# Substitutions in a minibinder against flavin reductase

The target was flavin reductase from a Rhodospirillaceae bacterium.

Target sequence: MSINPRAFRDAMGCFASAVTVISTTTADGQAVGVTVNSFNSVSLEPPLVLFCLRREASNFEHFLASGRFAVNILRRGQDAVSAGFASDGGNFFQTMDSDVSELGNPLIPNTLAMFDCEIEAVHEGGDHVILIGRVSELRHDPDGDPLLYYRGRYSSVGTE

Starting binder: NSEEYRKAFLKEAKDFIEKAAKNAKDEEDRKEVKEMKRLYKLAKKGDKEAEKELMEMIMREMNI

Folding the sequences together gives this model.
Amino acid sequence: MSINPRAFRDAMGCFASAVTVISTTTADGQAVGVTVNSFNSVSLEPPLVLFCLRREASNFEHFLASGRFAVNILRRGQDAVSAGFASDGGNFFQTMDSDVSELGNPLIPNTLAMFDCEIEAVHEGGDHVILIGRVSELRHDPDGDPLLYYRGRYSSVGTE
Amino acid sequence: NSEEYRKAFLKEAKDFIEKAAKNAKDEEDRKEVKEMKRLYKLAKKGDKEAEKELMEMIMREMNI
């Protein structure tokens, strides 16, 4: 029996996740990015993270060719940034005054956290690949709140 | 800059919806395209709830 994709997505939606934009450059130096909710930690020594990249993403080859990426963990209220980079092939970086990381990755302004990475490994994952990144620089806002994705809705943390 | 982000989002959403309509392969796809078109028209008129729903639909279509 195959699993229904809608049922799979609905069950996965119970796993609240932080929304991230993963950014890199084209060979011509153009800033590109893709919204994912598949970012996770992998290792402390060496410092490794991962995300899953859809093979049909328009920017798929740019990530592999550059061999690097930045993880931009989005902040509460950055819904439009999330949606803008979720649409395939958009050039949403033209709407913002972005910085550039030490490795040359474009950075989204005012995010909750950033990880600057070189690609360490790429693994098969069906209709996605798993990219392992080795972290060379990171930062975070200790006082900020994340943009969350839960059951197909944008959310954030509550105050307790 | 929030208005600049909104305008950029609506431009990208329009392109996304057009591609989705072109690539629709079954009735479920066509229903989703109709809903996105409805939300887009409302969002263009300043309906912030419709805008947020459209953002969420695009996120869902492009992610697991």

All structures and binding changes were computational predictions, not laboratory measurements.

## Round 1

Carrying Glu56Trp, the modelled complex appeared less stable than the starting one. Glu56, in binder helix 3, had formed a salt bridge with target Arg153 and a hydrogen bond to the Tyr154 backbone. Tryptophan cannot supply that charge, though the variant could not be placed reliably enough to confirm a cause. The start remained the current lead.

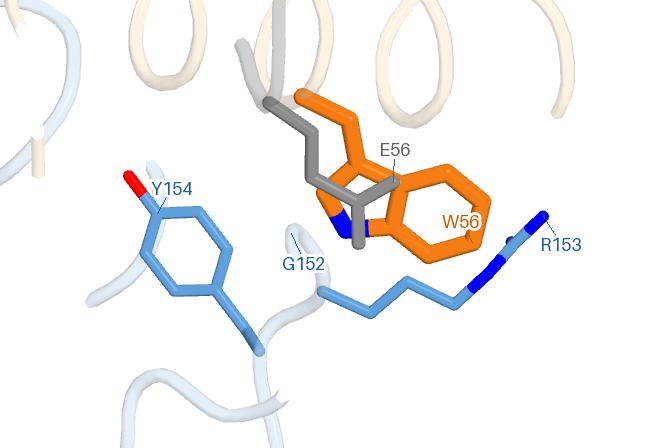
Glu56Trp near Arg153 and Tyr154, with the old side chain gray, the new one orange and target residues blue. In every panel, a dashed line is a polar contact in that particular model; a bond that most other predictions lack is treated as absent in the text.

## Round 2

Met55Asn was predicted to be detrimental to binding and was dropped. Met55 had rested against target Asp79, Ala80 and Ala83. No dependable binding arrangement emerged, but a short polar side chain would plausibly cover those alanines poorly.

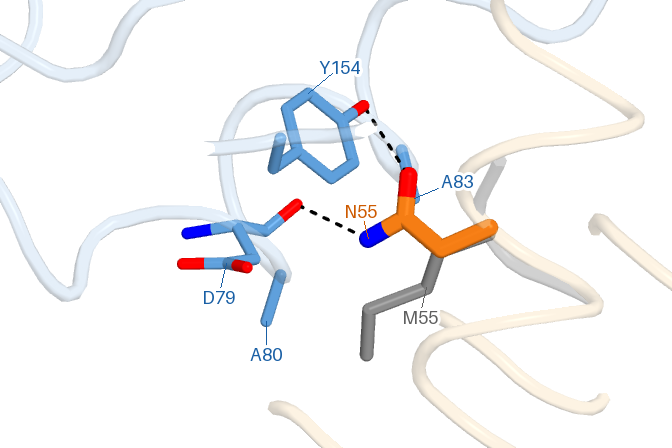
Met55Asn beside target Asp79, Ala80 and Ala83.

## Round 3

After Glu28Pro, Ile58Leu and Met59Ser, predicted affinity roughly matched the current lead's, and none was kept. Pro28, in helix 2, gave up a salt bridge to target Arg6, and Leu58 only grazed Ala86. Ser59 lost contact with target Val19, Thr35 and Asn37 but hydrogen-bonded to Tyr154, while binder Met62 reached Val19 and Thr35. Gains and losses may have cancelled.

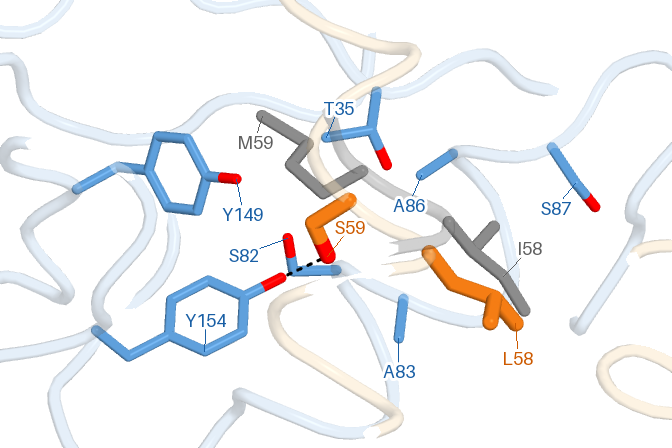
Met59Ser and Ile58Leu with target Ala86, Tyr149 and Tyr154.

## Round 4

When Glu56Lys, Met59Phe and Met62Val were introduced, predicted binding weakened, and the set was discarded. Lys56 could repel target Arg153, Phe59 might crowd methionine's site, and Val62 might fall short of Ala86 and Asp88. With the binder's placement uncertain, these remained conjectures.

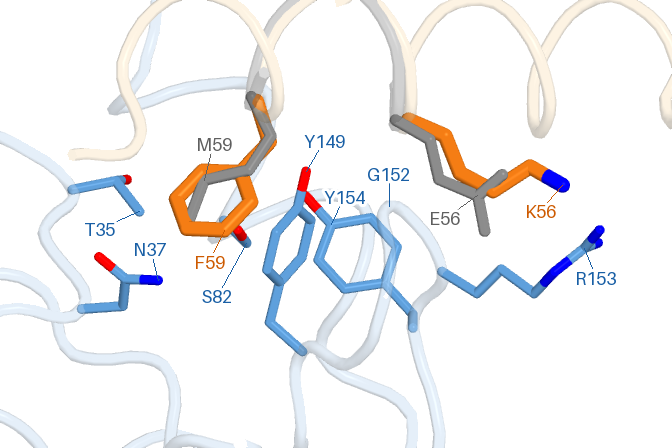
Met59Phe and Glu56Lys with target Tyr149, Arg153 and Tyr154.

## Round 5

With Met59His, the modelled complex appeared more stable, and this became the current lead. Histidine kept methionine's contacts with target Val19, Tyr149 and Tyr154 and added hydrogen bonds to Asn37, Ser82 and Tyr154. Its compact ring, able to donate and accept hydrogen bonds, seemed suited to this partly aromatic, partly polar site.

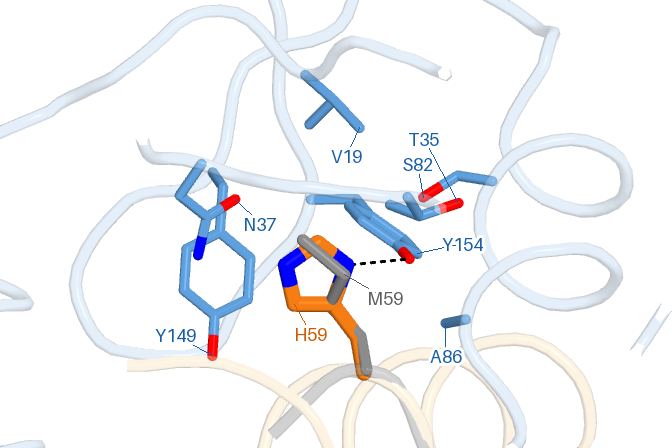
Met59His among target Asn37, Ser82, Tyr149 and Tyr154.

## Round 6

Arg60Tyr was predicted to benefit binding and was carried forward. Binder Arg60 had sat close to the like charge of target Arg6. Tyrosine lay against target Arg9 and hydrogen-bonded to Asp10 and the Arg6 backbone. Relieved repulsion and the new bonds probably outweighed binder Ile64's lost contacts with Met12, Asn37 and His128.

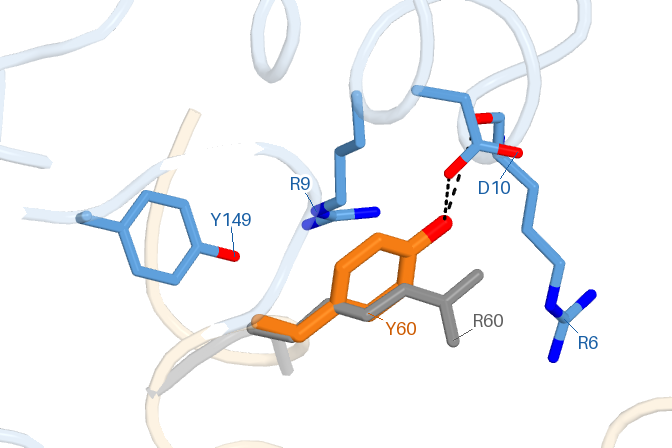
Arg60Tyr facing target Arg6, Arg9 and Asp10.

## Round 7

After Glu12Val, the binder showed a predicted gain in affinity and became the current lead. Glu12, in helix 1, had hydrogen-bonded to target Ser87 and the Asn91 backbone, whereas valine only brushed Ala83, Gly84, Ser87 and Phe92. Binder Tyr5 gained contact with Met96. The contacts did not clearly explain the gain, though sparing a charge from partial burial may have helped.

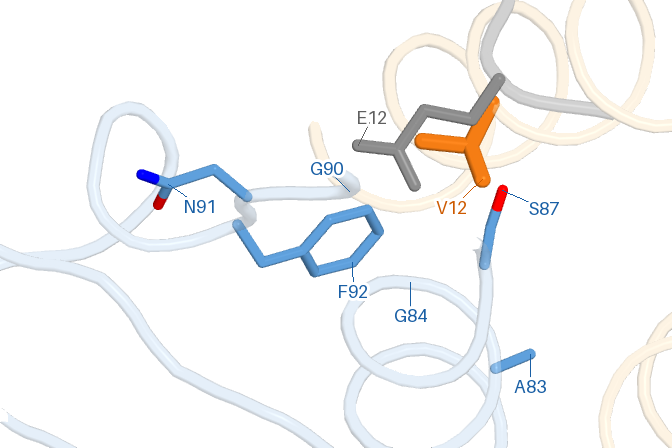
Glu12Val near target Ser87, Asn91 and Phe92.

## Round 8

When Glu56Asp was introduced, predicted binding weakened, so glutamate stayed. Aspartate kept the hydrogen bond to the backbone of target Tyr154 but lost the Arg153 salt bridge. Negative charge apparently needed glutamate's extra methylene to reach its partner.

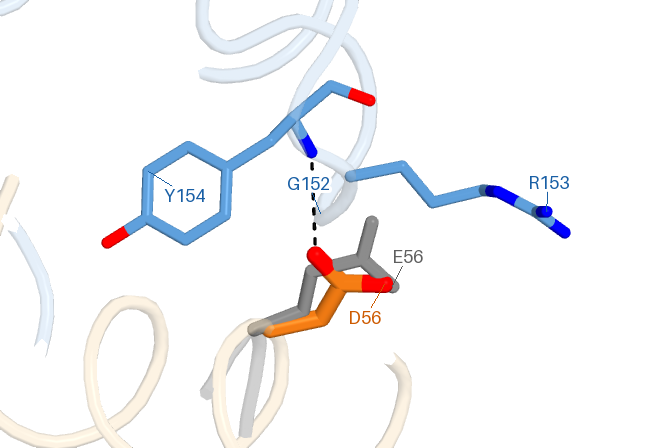
Glu56Asp beside target Arg153 and Tyr154.

## Round 9

Carrying Glu28Asp, Glu32Asp and Ile58Val, the modelled complex appeared more stable, and all three entered the current lead. Both aspartates preserved salt bridges to target Arg6, so shorter acids sufficed here. Val58 touched Ala86 as well as Ser87, where isoleucine had met only Ser87. No substitution could be credited alone.

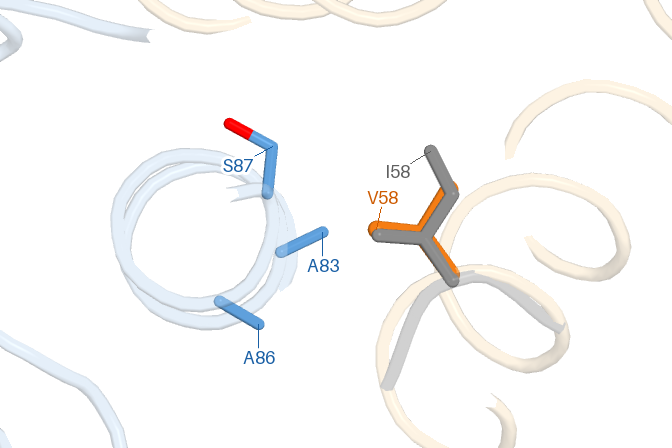
Ile58Val next to target Ala86 and Ser87.

## Round 10

Arg6Phe, His59Met and Met62Gln together were predicted to harm binding and were dropped. Binder position 6 hardly met target Ala80 either way, and Gln62 lost contact with Asp88. Met59 surrendered the hydrogen bonds to Asn37, Ser82 and Tyr154, a likely contributor given round 5.

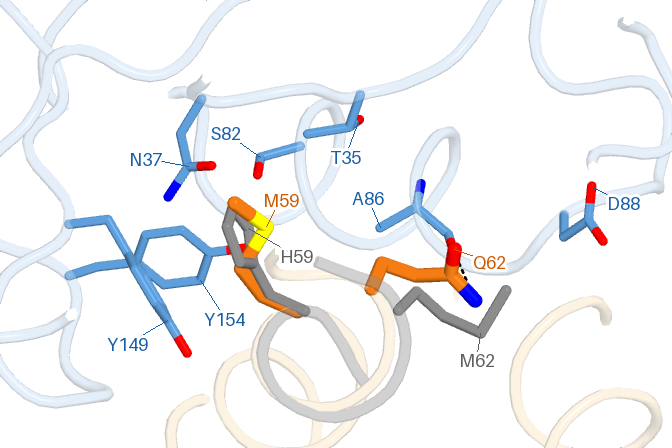
His59Met and Met62Gln with target Asn37, Ser82, Asp88 and Tyr154.

## Round 11

After His59Asn, Tyr60Trp and Met62Lys, predicted affinity fell sharply, and the current lead stood. Asn59 still hydrogen-bonded to target Ser82, but not to Asn37 or Tyr154. Trp60 touched more of the target yet lost the Asp10 hydrogen bond, and Lys62 brought positive charge near Arg54. Each could have contributed.

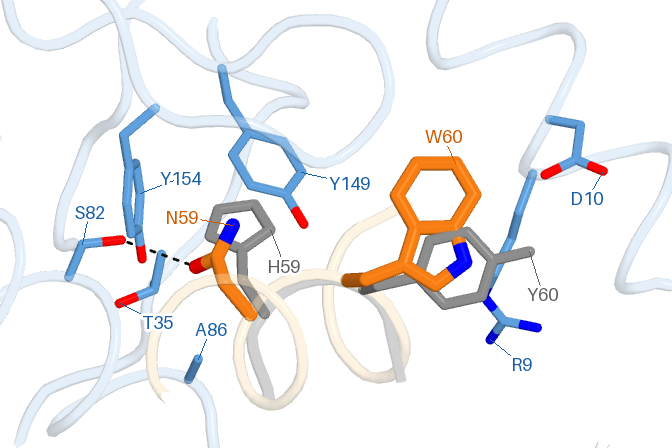
His59Asn and Tyr60Trp with target Arg9, Asp10, Ser82 and Tyr154.

## Round 12

When Val58Leu was introduced, predicted binding became much weaker, so valine stayed. Leucine lost contact with target Ala86, and binder Phe16 parted from Ser87. The larger side chain may have disturbed a close fit, although round 3 had tolerated it alongside other substitutions, including a small Ser59.

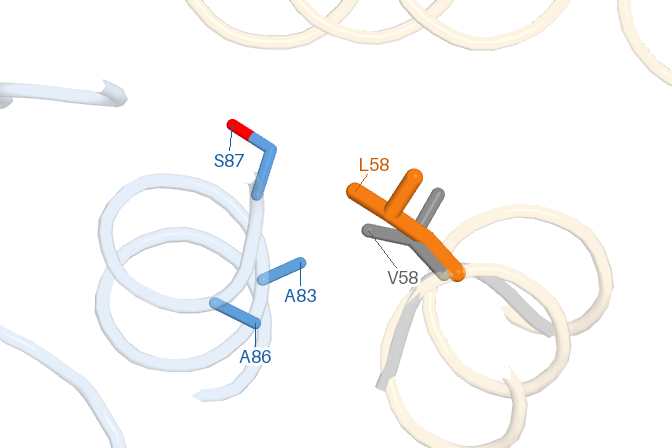
Val58Leu against target Ala86 and Ser87.

## Round 13

With Glu4Lys, Arg6Ile and Asn63Val, the modelled complex appeared more stable, giving a new current lead. Binder positions 4 and 6 remained peripheral. Val63, in the terminal loop, traded a backbone hydrogen bond to target Arg9 for contact with Thr35, Val36 and Asn37, plausibly burying nonpolar surface. Binder Asn1 also gained hydrogen bonds to the backbone of Gly77, Asp79 and Ala80. The individual effects were not separated.

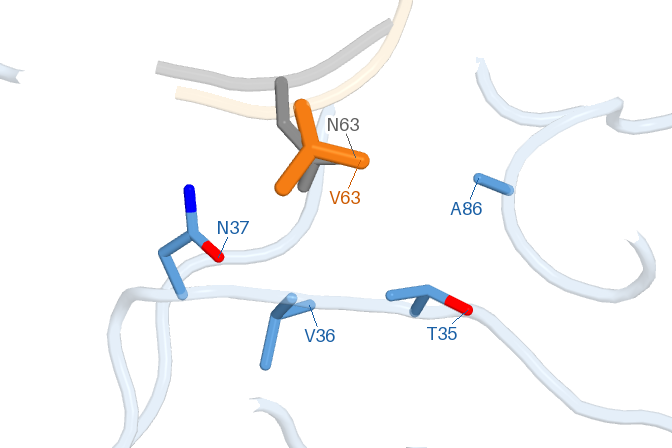
Asn63Val alongside target Thr35, Val36 and Asn37.

## Round 14

Phe9Tyr, Met55Ile and Val58Tyr together were predicted to be strongly detrimental and were discarded. Tyr9 and Ile55 kept their predecessors' contacts, adding target Phe92 and Tyr154 respectively. Tyr58, however, left Ala86 and Ser87 for Ala83, and binder Val12 and Phe16 both lost Ser87. Bulk at position 58 was again a suspect, though not isolated.

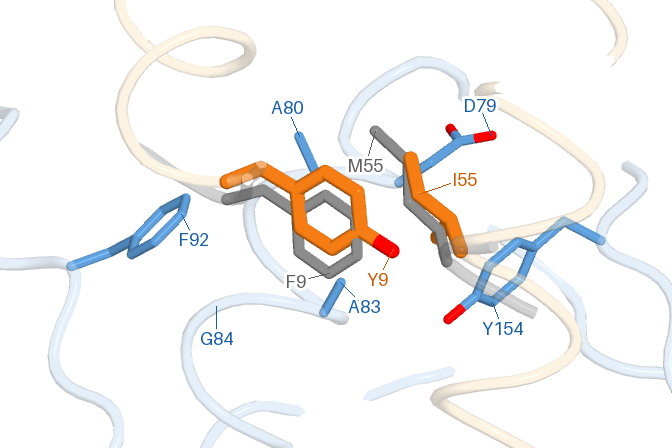
Met55Ile and Phe9Tyr with target Ala80, Ala83, Phe92 and Tyr154.

## Round 15

After Met55Leu, Glu56Gln and Met62Trp, the binder showed a large predicted loss in affinity, and none was kept. Leu55 retained methionine's contacts, but neutral Gln56 forfeited the salt bridge to target Arg153, which binder Glu53 took up. Trp62 added contacts with Arg54 and Asp88 while binder Val58 lost Ala86. The lost charge and added bulk may both have mattered.

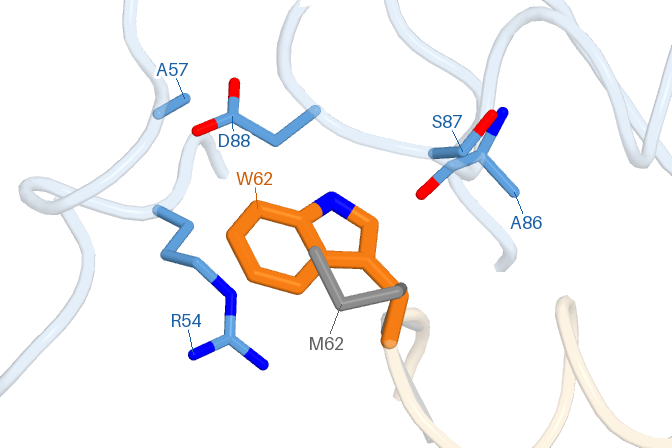
Met62Trp near target Arg54, Ala86 and Asp88.

## Round 16

When Tyr5Phe, His59Tyr and Glu61Arg were introduced, predicted binding weakened, leaving the current lead unchanged. Phe5 kept tyrosine's contacts with target Val81, Thr95 and Met96. Tyr59 stayed against Tyr149 and Tyr154 but made none of histidine's hydrogen bonds, and Arg61 approached the like-charged target Arg6. Either change could account for the loss.

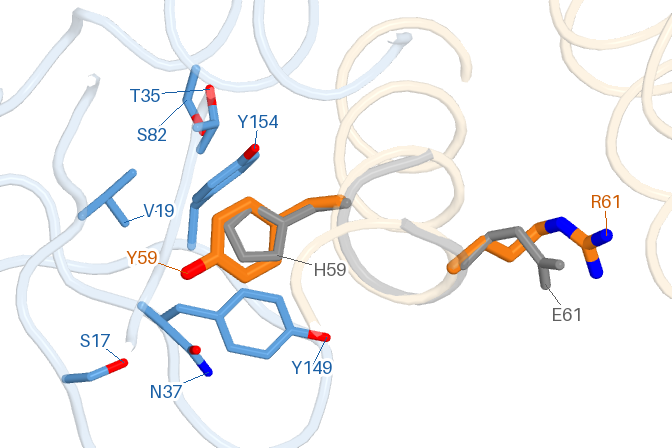
His59Tyr and Glu61Arg, with target Asn37, Ser82, Tyr149 and Tyr154 drawn.

## The final design

The best design came from round 13 and was predicted to bind far better than the start, with a confidently modelled interface. It carried Glu4Lys, Arg6Ile, Glu12Val, Glu28Asp, Glu32Asp, Ile58Val, Met59His, Arg60Tyr and Asn63Val.

Final binder: NSEKYIKAFLKVAKDFIEKAAKNAKDEDDRKDVKEMKRLYKLAKKGDKEAEKELMEMVHYEMVI

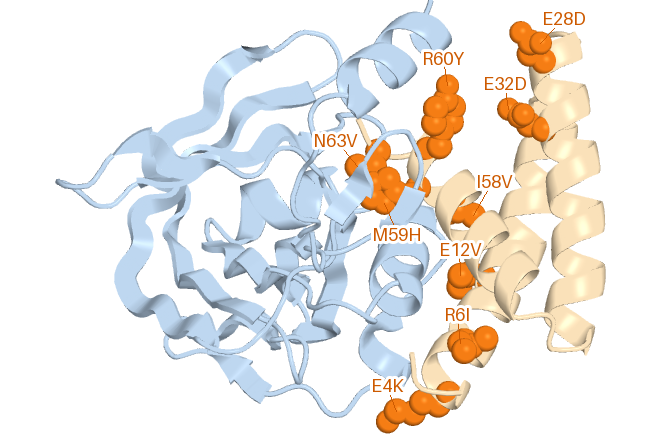
The final complex, with the target pale blue, the binder pale orange and side chains differing from the start as orange spheres.

## What the target wanted

The predictions favored an interface centred on binder helix 3. Single substitutions supported methionine at 55 over the target's alanines, glutamate at 56 reaching Arg153, histidine at 59 bonding to Asn37, Ser82 and Tyr154, and tyrosine at 60 by Arg9 and Asp10. They also favored compact valine over leucine at 58, and over glutamate at 12, both near target Ser87.

Less directly, the models supported helix 2 acids facing target Arg6, methionine at 62 against Ala86, valine at 63 along Thr35 to Asn37, and helix 1 aromatics at 5, 9 and 16.

They argued against shortening or neutralizing Glu56, enlarging Val58, giving up His59's hydrogen bonds, and placing positive charge near the target's arginines, though that last warning rested partly on combined substitutions. Extra contacts from bigger side chains did not guarantee better predicted binding.